Student: What chemical problem does this site on the Pvc16 N-terminal domain-containing protein pose for a binder?

Tutor: It mixes nonpolar side chains with acidic ones and with exposed backbone, across strands, helices and loops. A binder has to cover the greasy parts while replacing the hydrogen bonds that polar groups lose when water is displaced.

Student: The target sequence is: MLDDLDSTLEQLLTHELPELKRSSETNVAISFDMPLEGSIKQKPAINLFLYDVRENMELRRSEWSVQRRSNGTAVKQPSPARIDCSYLITAWANSDDPQQEHHILGEVMKLLLRYRTLPEAILQGSLKGQEPLPVGVGLRSSYLQSLGEFWQAIGGKPKAALNYTVTISVPVEEAATEFPLVLDKRTEIMRRL

The starting design, a 63-residue minibinder that meets it with two helices, is: GPSRPEIFERLFQSNARTIRRIRRLARRSGASSEEEERSFERHLRKVGEAVEFYKRAREAEEQ

This is the structural model for those sequences.
């Protein structure tokens, strides 16, 4: 599930970001490490650091979800848990080039702002069929009031960064309960005639 | 209040607890597979490395 989220974001960047499409020889890497100089193994890179994973209690429904089947029945199951996954996105140039890093982040920001939910076509693995997956650019973490606190805590030189939050769904424990629709009894009677 | 390394140590400890809860939910719902278990293990390992990094930073500041 979390690997599928990483893969989904990598797919989104790789296929839709013009810098990566043009740069087959530049070897722009996508990594998911702590945003520290010694942690980024290949440069240039776009790094996505998953720094906050929280249940979204406002989106958590206490009610059952109901889905209709093509066979004239309906399935009732518990609503899924909604999990907010927040990434800090940074760019790392081969040389310490802030202008190149700002350019790359600007292109990433433009791409991410295009979508209010993740595009269905790039969803990977367990995220398929979870539509919609809401997304947002901006600080959402209760532990981080600003990027200033983050950069001070990691002891690094301040860098331009984006915050990106994706809300995913995790199925809860109870088995689905299948119910006949009202029409089933009528259909059964007619077949006997 | 808490030191800066302590803030991040606590953040990643909280992340680990949340990831473990998600894994339990996936197991109970029958959505868990060998691939999903490996995915949870990888992310828990990454979070554990972050906890250790900030724990060491906190301890260095206390000395």
């Amino acid at each position: 599930m979390l690997d599928d989220l990483d893969s989904t974001l990598e797919q989104l960047l790789t296929h839709e970001l013009p810098e990566l499409k043009r740069s087959s020889e530049t070897n722009v890497a996508i990594s998911f490490d702590m945003p520290l100089e010694g942690s980024i193994k290949q440069k240039p890179a776009i790094n996505l650091f998953l720094y906050d994973v929280r249940e979204n209690m406002e989106l958590r429904r206490s009610e059952w979800s109901v889905q209709r089947r093509s066979n004239g029945t309906a399935v009732k199951q518990p609503s899924p848990a909604r999990i907010d996954c927040s990434y800090l996105i940074t760019a790392w140039a081969n040389s310490d080039d802030p202008q190149q890093e700002h350019h790359i982040l600007g292109e990433v920001m433009k791409l991410l702002l295009r979508y209010r939910t993740l595009p269905e076509a790039i969803l990977q693995g367990s995220l398929k069929g979870q539509e919609p997956l809401p997304v947002g650019v901006g600080l959402r973490s209760s532990y981080l009031q600003s990027l200033g606190e983050f950069w001070q805590a990691i002891g690094g030189k301040p860098k331009a960064a984006l915050n990106y939050t994706v809300t995913i769904s995790v199925p809860v424990e109870e088995a689905a309960t299948e119910f006949p629709l009202v029409l089933d009894k009528r259909t059964e009677i007619m077949r006997r005639l | 209040g808490p030191s800066r390394p302590e803030i991040f140590e606590r953040l990643f400890q909280s992340n680990a607890r949340t990831i473990r809860r998600i894994r339990r939910l996936a197991r109970r719902s029958g959505a868990s597979s060998e691939e999903e278990e490996r995915s949870f293990e990888r992310h828990l390992r990454k979070v554990g490395e972050a906890v250790e990094f900030y724990k060491r930073a906190r301890e260095a500041e206390e000395q």

How is each step judged?

Tutor: Each step changes the incumbent, the best binder so far, and is compared with it. All structures and binding outcomes here are computational estimates, and none has been measured.

Student: Relative to the starting design, would S14→F be expected to raise or lower binding?

Tutor: Lower it, most likely. Binder S14, on the first helix, has no consistent contact with the target, and the phenylalanine variant cannot be placed reliably. A large ring may crowd the interface, but the contacts do not establish that.

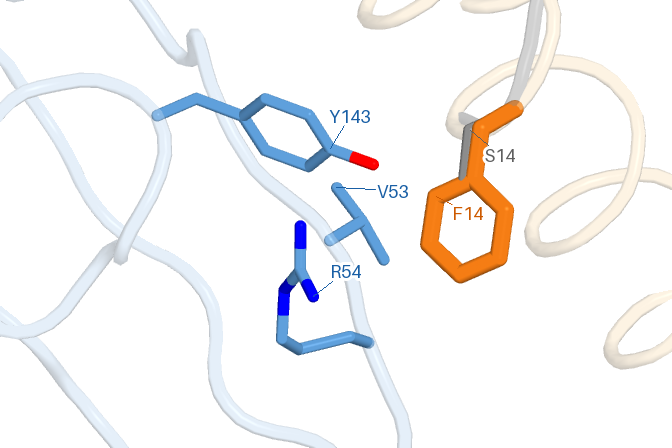
S14→F is shown with target V53, R54 and Y143, with the old side chain in gray, the new one in orange and target residues in blue. In every panel, a dashed line is a polar contact in that particular model; the text counts only contacts that most of the models share.

Student: Does predicted binding get worse or better with F12→V?

Tutor: Worse, most likely. Binder F12, on the first helix, rests against the aromatic strand residues F49 and Y51 of the target. With valine, no dependable complex emerges. Its short, branched side chain probably cannot cover the surface that the ring does.

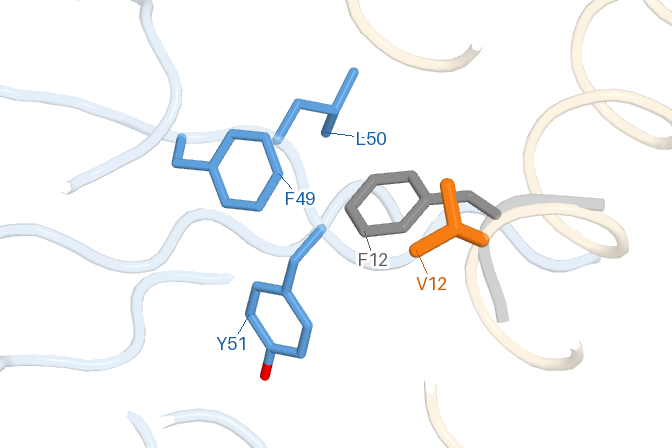
F12→V is shown with target F49, L50 and Y51.

Student: Is N15→F an improvement over the incumbent?

Tutor: No, it is a predicted setback. Binder N15 hydrogen-bonds to the backbone of target Y51 and V53 and lies against D52. An amide can both donate and accept hydrogen bonds, which suits an exposed strand. Phenylalanine offers no such groups, a plausible reason why the variant finds no clear binding position.

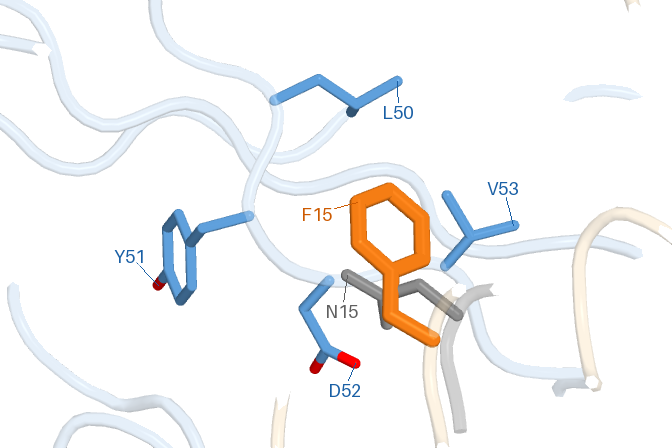
N15→F is shown with target L50, Y51, D52 and V53.

Student: Imagine a binder that differs from the incumbent only by R42→M. How would its affinity compare?

Tutor: Lower affinity is expected. Binder R42, on the second helix, forms a salt bridge with target D3, in an acidic helical stretch. Methionine keeps much of the length but none of the charge, which may be why this variant's placement is uncertain.

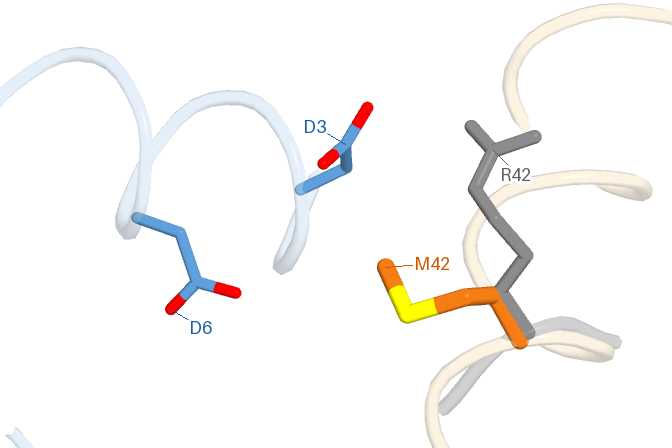
R42→M is shown with target D3 and D6.

Student: Would F12→W together with I22→L be expected to raise or lower binding?

Tutor: Lower it, most likely. In the incumbent, F12 meets target F49 and Y51, while I22, further along the first helix, sits against target I83 and V170. Both replacements stay hydrophobic, yet the complex is no longer modelled with confidence. Shape may be the trouble, though neither change can be blamed separately.

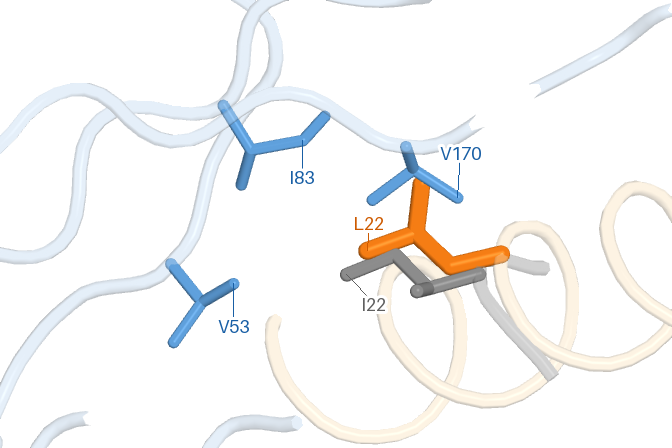
I22→L is shown with target V53, I83 and V170.

Student: Does binding get worse or better with R42→Y?

Tutor: Worse, by prediction, and with no trustworthy arrangement to inspect. Tyrosine can donate a hydrogen bond, but it cannot reproduce arginine's salt bridge to target D3. Taken with methionine, it suggests that this binder position benefits from a positive charge.

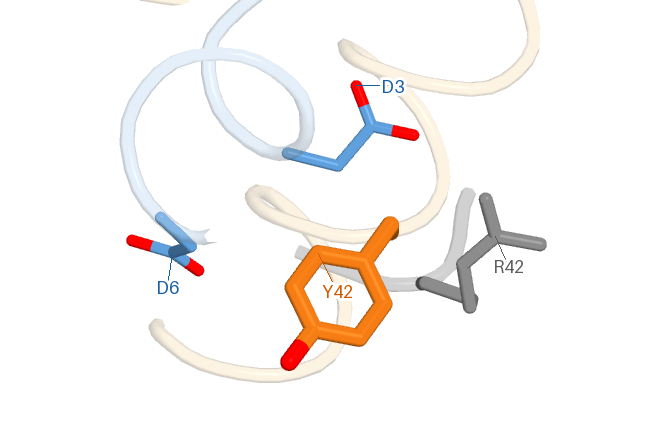
R42→Y is shown with target D3 and D6.

Student: Is S14→W an improvement over the incumbent?

Tutor: No, it is expected to bind less well. The serine has no regular target partner to lose, yet tryptophan leaves the docking unresolved, as phenylalanine does. Bulky aromatics seem poorly tolerated here, at least in the starting design.

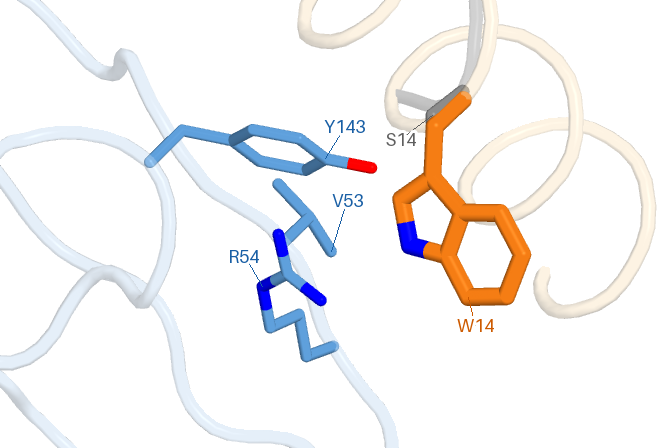
S14→W is shown with target V53, R54 and Y143.

Student: Suppose the only difference is H43→Y. How would affinity compare?

Tutor: Its predicted affinity is lower. Binder H43, on the second helix, lies against target L2 and hydrogen-bonds to D3 and D6. The tyrosine variant has no reliable fit. Its longer side chain presumably puts the polar group out of register with those acids.

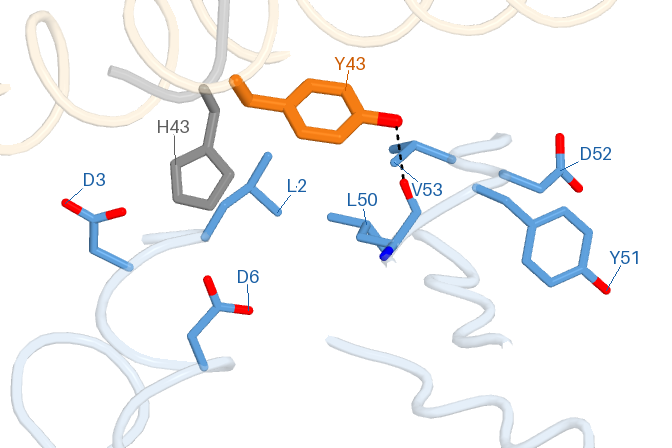
H43→Y is shown with target L2, D3, D6 and the strand from L50 to V53.

Student: Would I22→W be expected to raise or lower binding?

Tutor: Lower it, most likely. Binder I22 fits against the nonpolar target residues I83 and V170, and tryptophan yields no convincing complex. The rigid indole may be too large for that space. The starting design remains the incumbent.

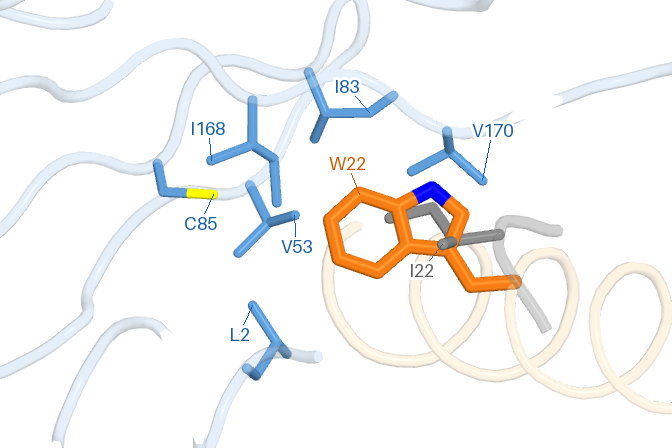
I22→W is shown with target L2, V53, I83, C85, I168 and V170.

Student: Does binding get worse or better with A26→V?

Tutor: Far better, according to the prediction. Binder A26, on the first helix, only grazes target V170 and P171. Valine lightly brushes target M1 and V170, and elsewhere binder I7 gains contact with target Y143. A little more nonpolar bulk may help seat the helix, although such light contacts do not explain so large a gain. A26→V is carried forward.

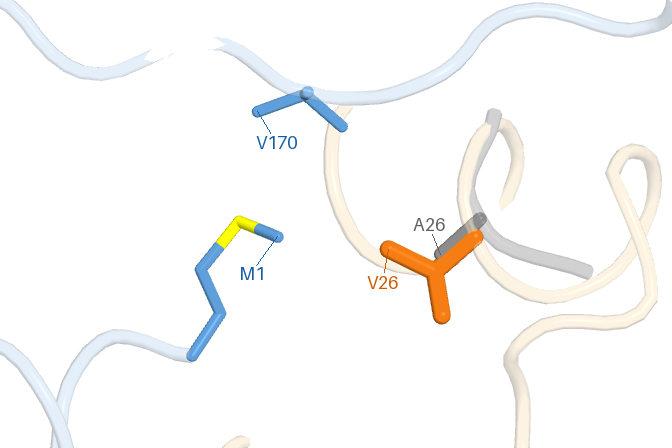
A26→V is shown with target M1 and V170.

Student: Is A50→G an improvement over this new incumbent?

Tutor: No, modelled binding weakens. Binder A50, on the second helix, just reaches target M34, whereas glycine keeps no stable contact. Binder S29 gains a backbone hydrogen bond to target E173, but binder I7 loses target Y143. Glycine removes a methyl group and tends to loosen helices, and either effect could contribute.

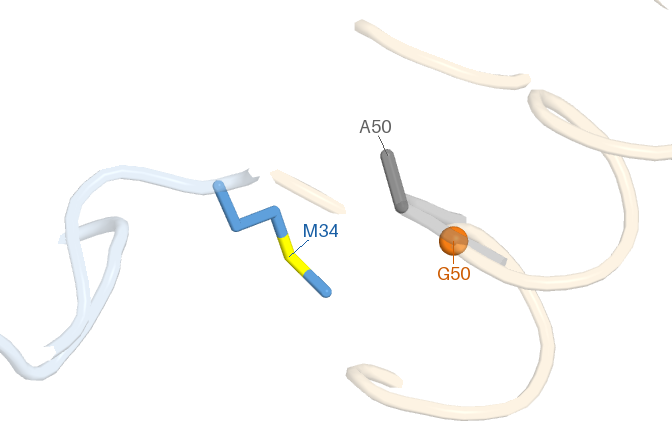
A50→G is shown with target M34.

Student: Imagine the incumbent with both L25→R and S29→T. How would its affinity compare?

Tutor: Much lower affinity is predicted. On the first helix, binder L25 covers target V170 and binder S29 meets target P171. The variant cannot be positioned with any certainty. Putting a charge against valine is a plausible cost, but threonine's extra methyl could also interfere, and this step does not separate them.

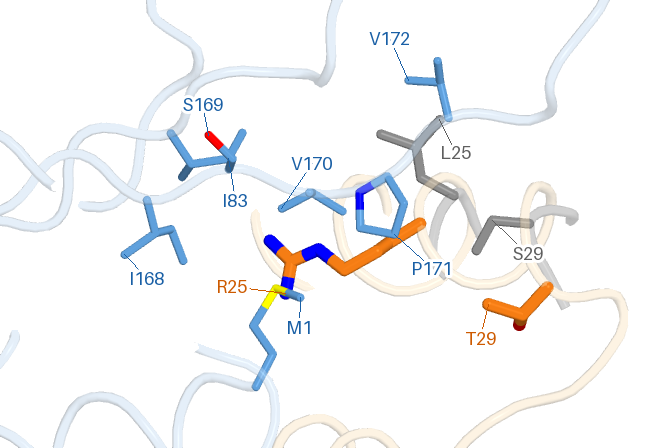
L25→R and S29→T are shown with the variant laid onto the earlier design's pose, alongside target M1, I83 and I168 through V172.

Student: Would F12→L be expected to raise or lower binding?

Tutor: Lower it, most likely. Leucine only skims target F49 and Y51, where phenylalanine sits snugly. Binder F40 and A50 gain packing against target L2 and M34, respectively, without making up the difference. As with valine, the inference is that an aliphatic side chain covers this aromatic patch less well than a flat ring.

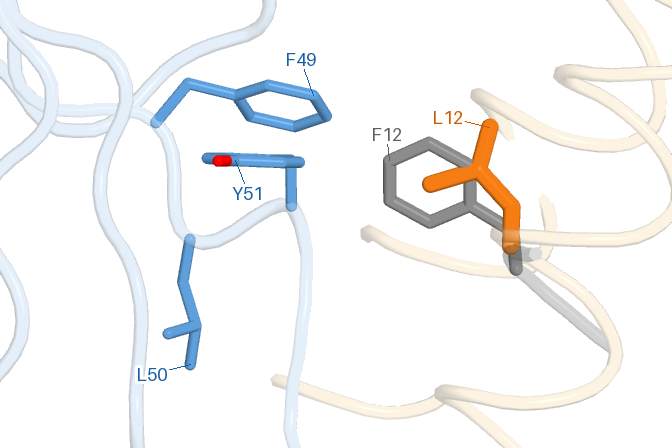
F12→L is shown with target F49, L50 and Y51.

Student: Does predicted binding get worse or better with I22→M?

Tutor: Better, most likely. Methionine keeps isoleucine's contacts with target I83 and V170 and also reaches target L2. A slender, flexible chain can probably follow this hydrophobic space in a way that tryptophan cannot. I22→M joins A26→V in the incumbent.

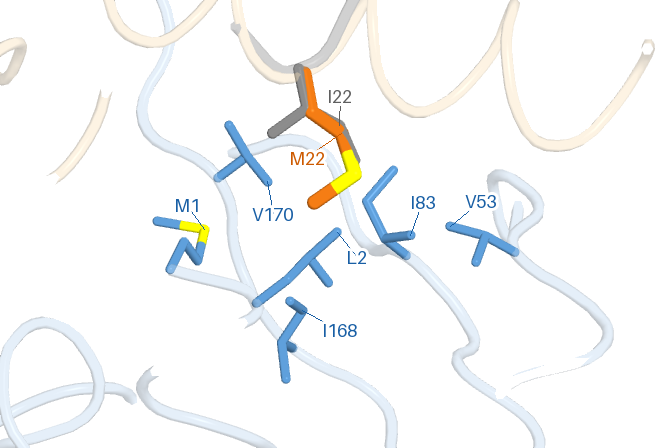
I22→M is shown with target M1, L2, V53, I83, I168 and V170.

Student: Is R21→Y an improvement over the incumbent?

Tutor: No, its computed binding is about on par. Binder R21, on the first helix, forms a salt bridge with target E55 but also sits near the positive charge of target R60. Tyrosine leans on E55 and hydrogen-bonds to R60. The lost attraction may be offset by the new contacts and the relief of repulsion. The incumbent keeps arginine.

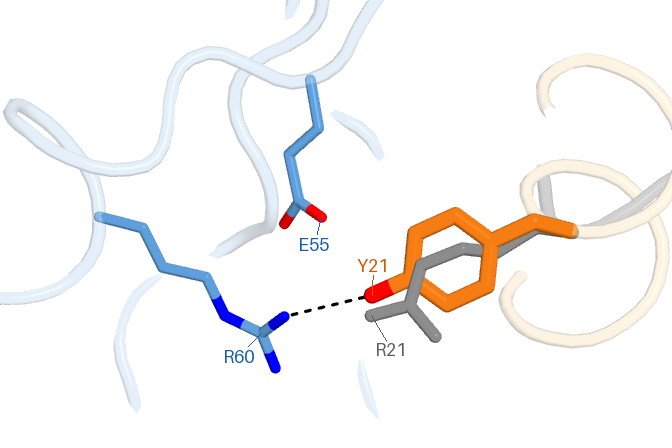
R21→Y is shown with target E55 and R60.

Student: Picture a version that differs only by I19→Y and Y54→R. How would its affinity compare?

Tutor: It is expected to be lower. On the first helix, binder I19 touches target L2, and tyrosine adds target V53. On the second, binder Y54 lies across target M34, A153 and I154, of which arginine retains only I154. Binder S39 gains a hydrogen bond to target D3, but binder F12 loses target Y51, and hydrogen bonds disappear from binder E36 to target S126 and from binder H43 to the backbone of target D3. Reduced nonpolar coverage or a shifted fit could be responsible, and neither change is tested alone.

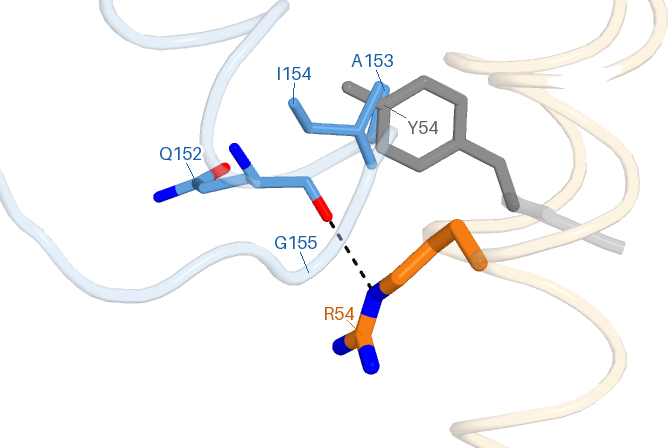
Y54→R is shown with the old binder laid onto the new pose, alongside target Q152, A153, I154 and G155.

Student: Would R4→E with Y54→F be expected to raise or lower binding?

Tutor: Raise it, most likely. Binder R4, early in the first helix, contacts target E149, while glutamate lies against E149, Q152 and A153 on that target helix. Binder F54 keeps tyrosine's contacts with target M34, A153 and I154, and binder R28 picks up target E173. Glutamate may fit more closely despite the nearby acid, and a ring without a hydroxyl may suit the nonpolar patch. The gain belongs to the pair, and both changes are kept.

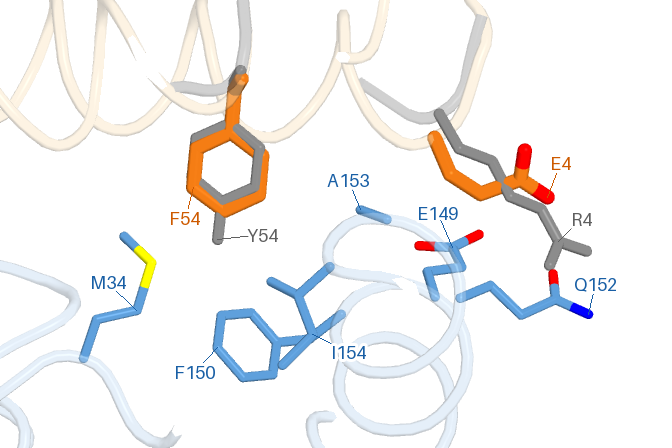
Y54→F and R4→E are shown with target M34, E149, F150, Q152, A153 and I154.

Student: Which design comes out best overall?

Tutor: The one carrying R4→E, I22→M, A26→V and Y54→F. It is predicted to bind far better than the start, with a confidently modelled interface. Its sequence is: GPSEPEIFERLFQSNARTIRRMRRLVRRSGASSEEEERSFERHLRKVGEAVEFFKRAREAEEQ

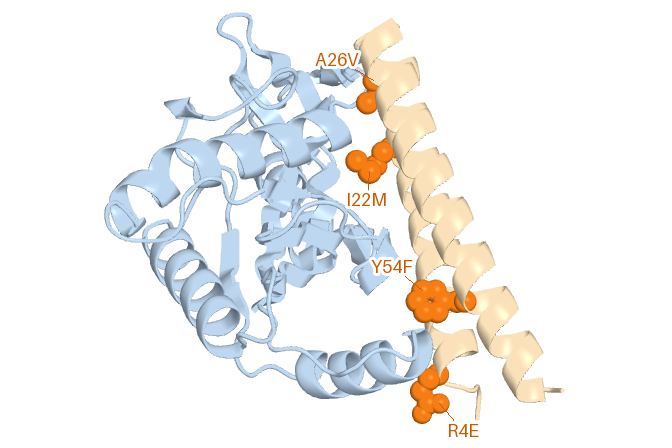
The whole final complex is shown with the target in pale blue, the binder in pale orange and the side chains that differ from the start as orange spheres.

Student: What does this target want from a binder?

Tutor: The predictions favor nonpolar side chains of well-matched size along the first helix. That means phenylalanine at binder position 12 for target F49 and Y51, flexible methionine at 22 for target L2, I83 and V170, and valine at 26, the change with the largest predicted gain. Binder L25 adds cover over target V170. On the second helix, the rings of F53 and F54 cover the patch around target M34 and I154, while binder E4 and F8 meet the target helix around A153. E4 and F54 are supported only as a pair.

They also favor specific polar partners: an amide at binder position 15 for the target's strand backbone, and arginine at 42 and histidine at 43 for target D3 and D6. Binder position 21 is more permissive, accepting arginine or tyrosine about equally.

In the backgrounds tried, the predictions argue against large aromatics at binder positions 14, 15, 22 and 43, smaller aliphatics at 12, neutral replacements at 42 and glycine at 50. Arginine against the nonpolar patches, at 25 or 54, also looks unfavorable, although that evidence comes only from paired changes.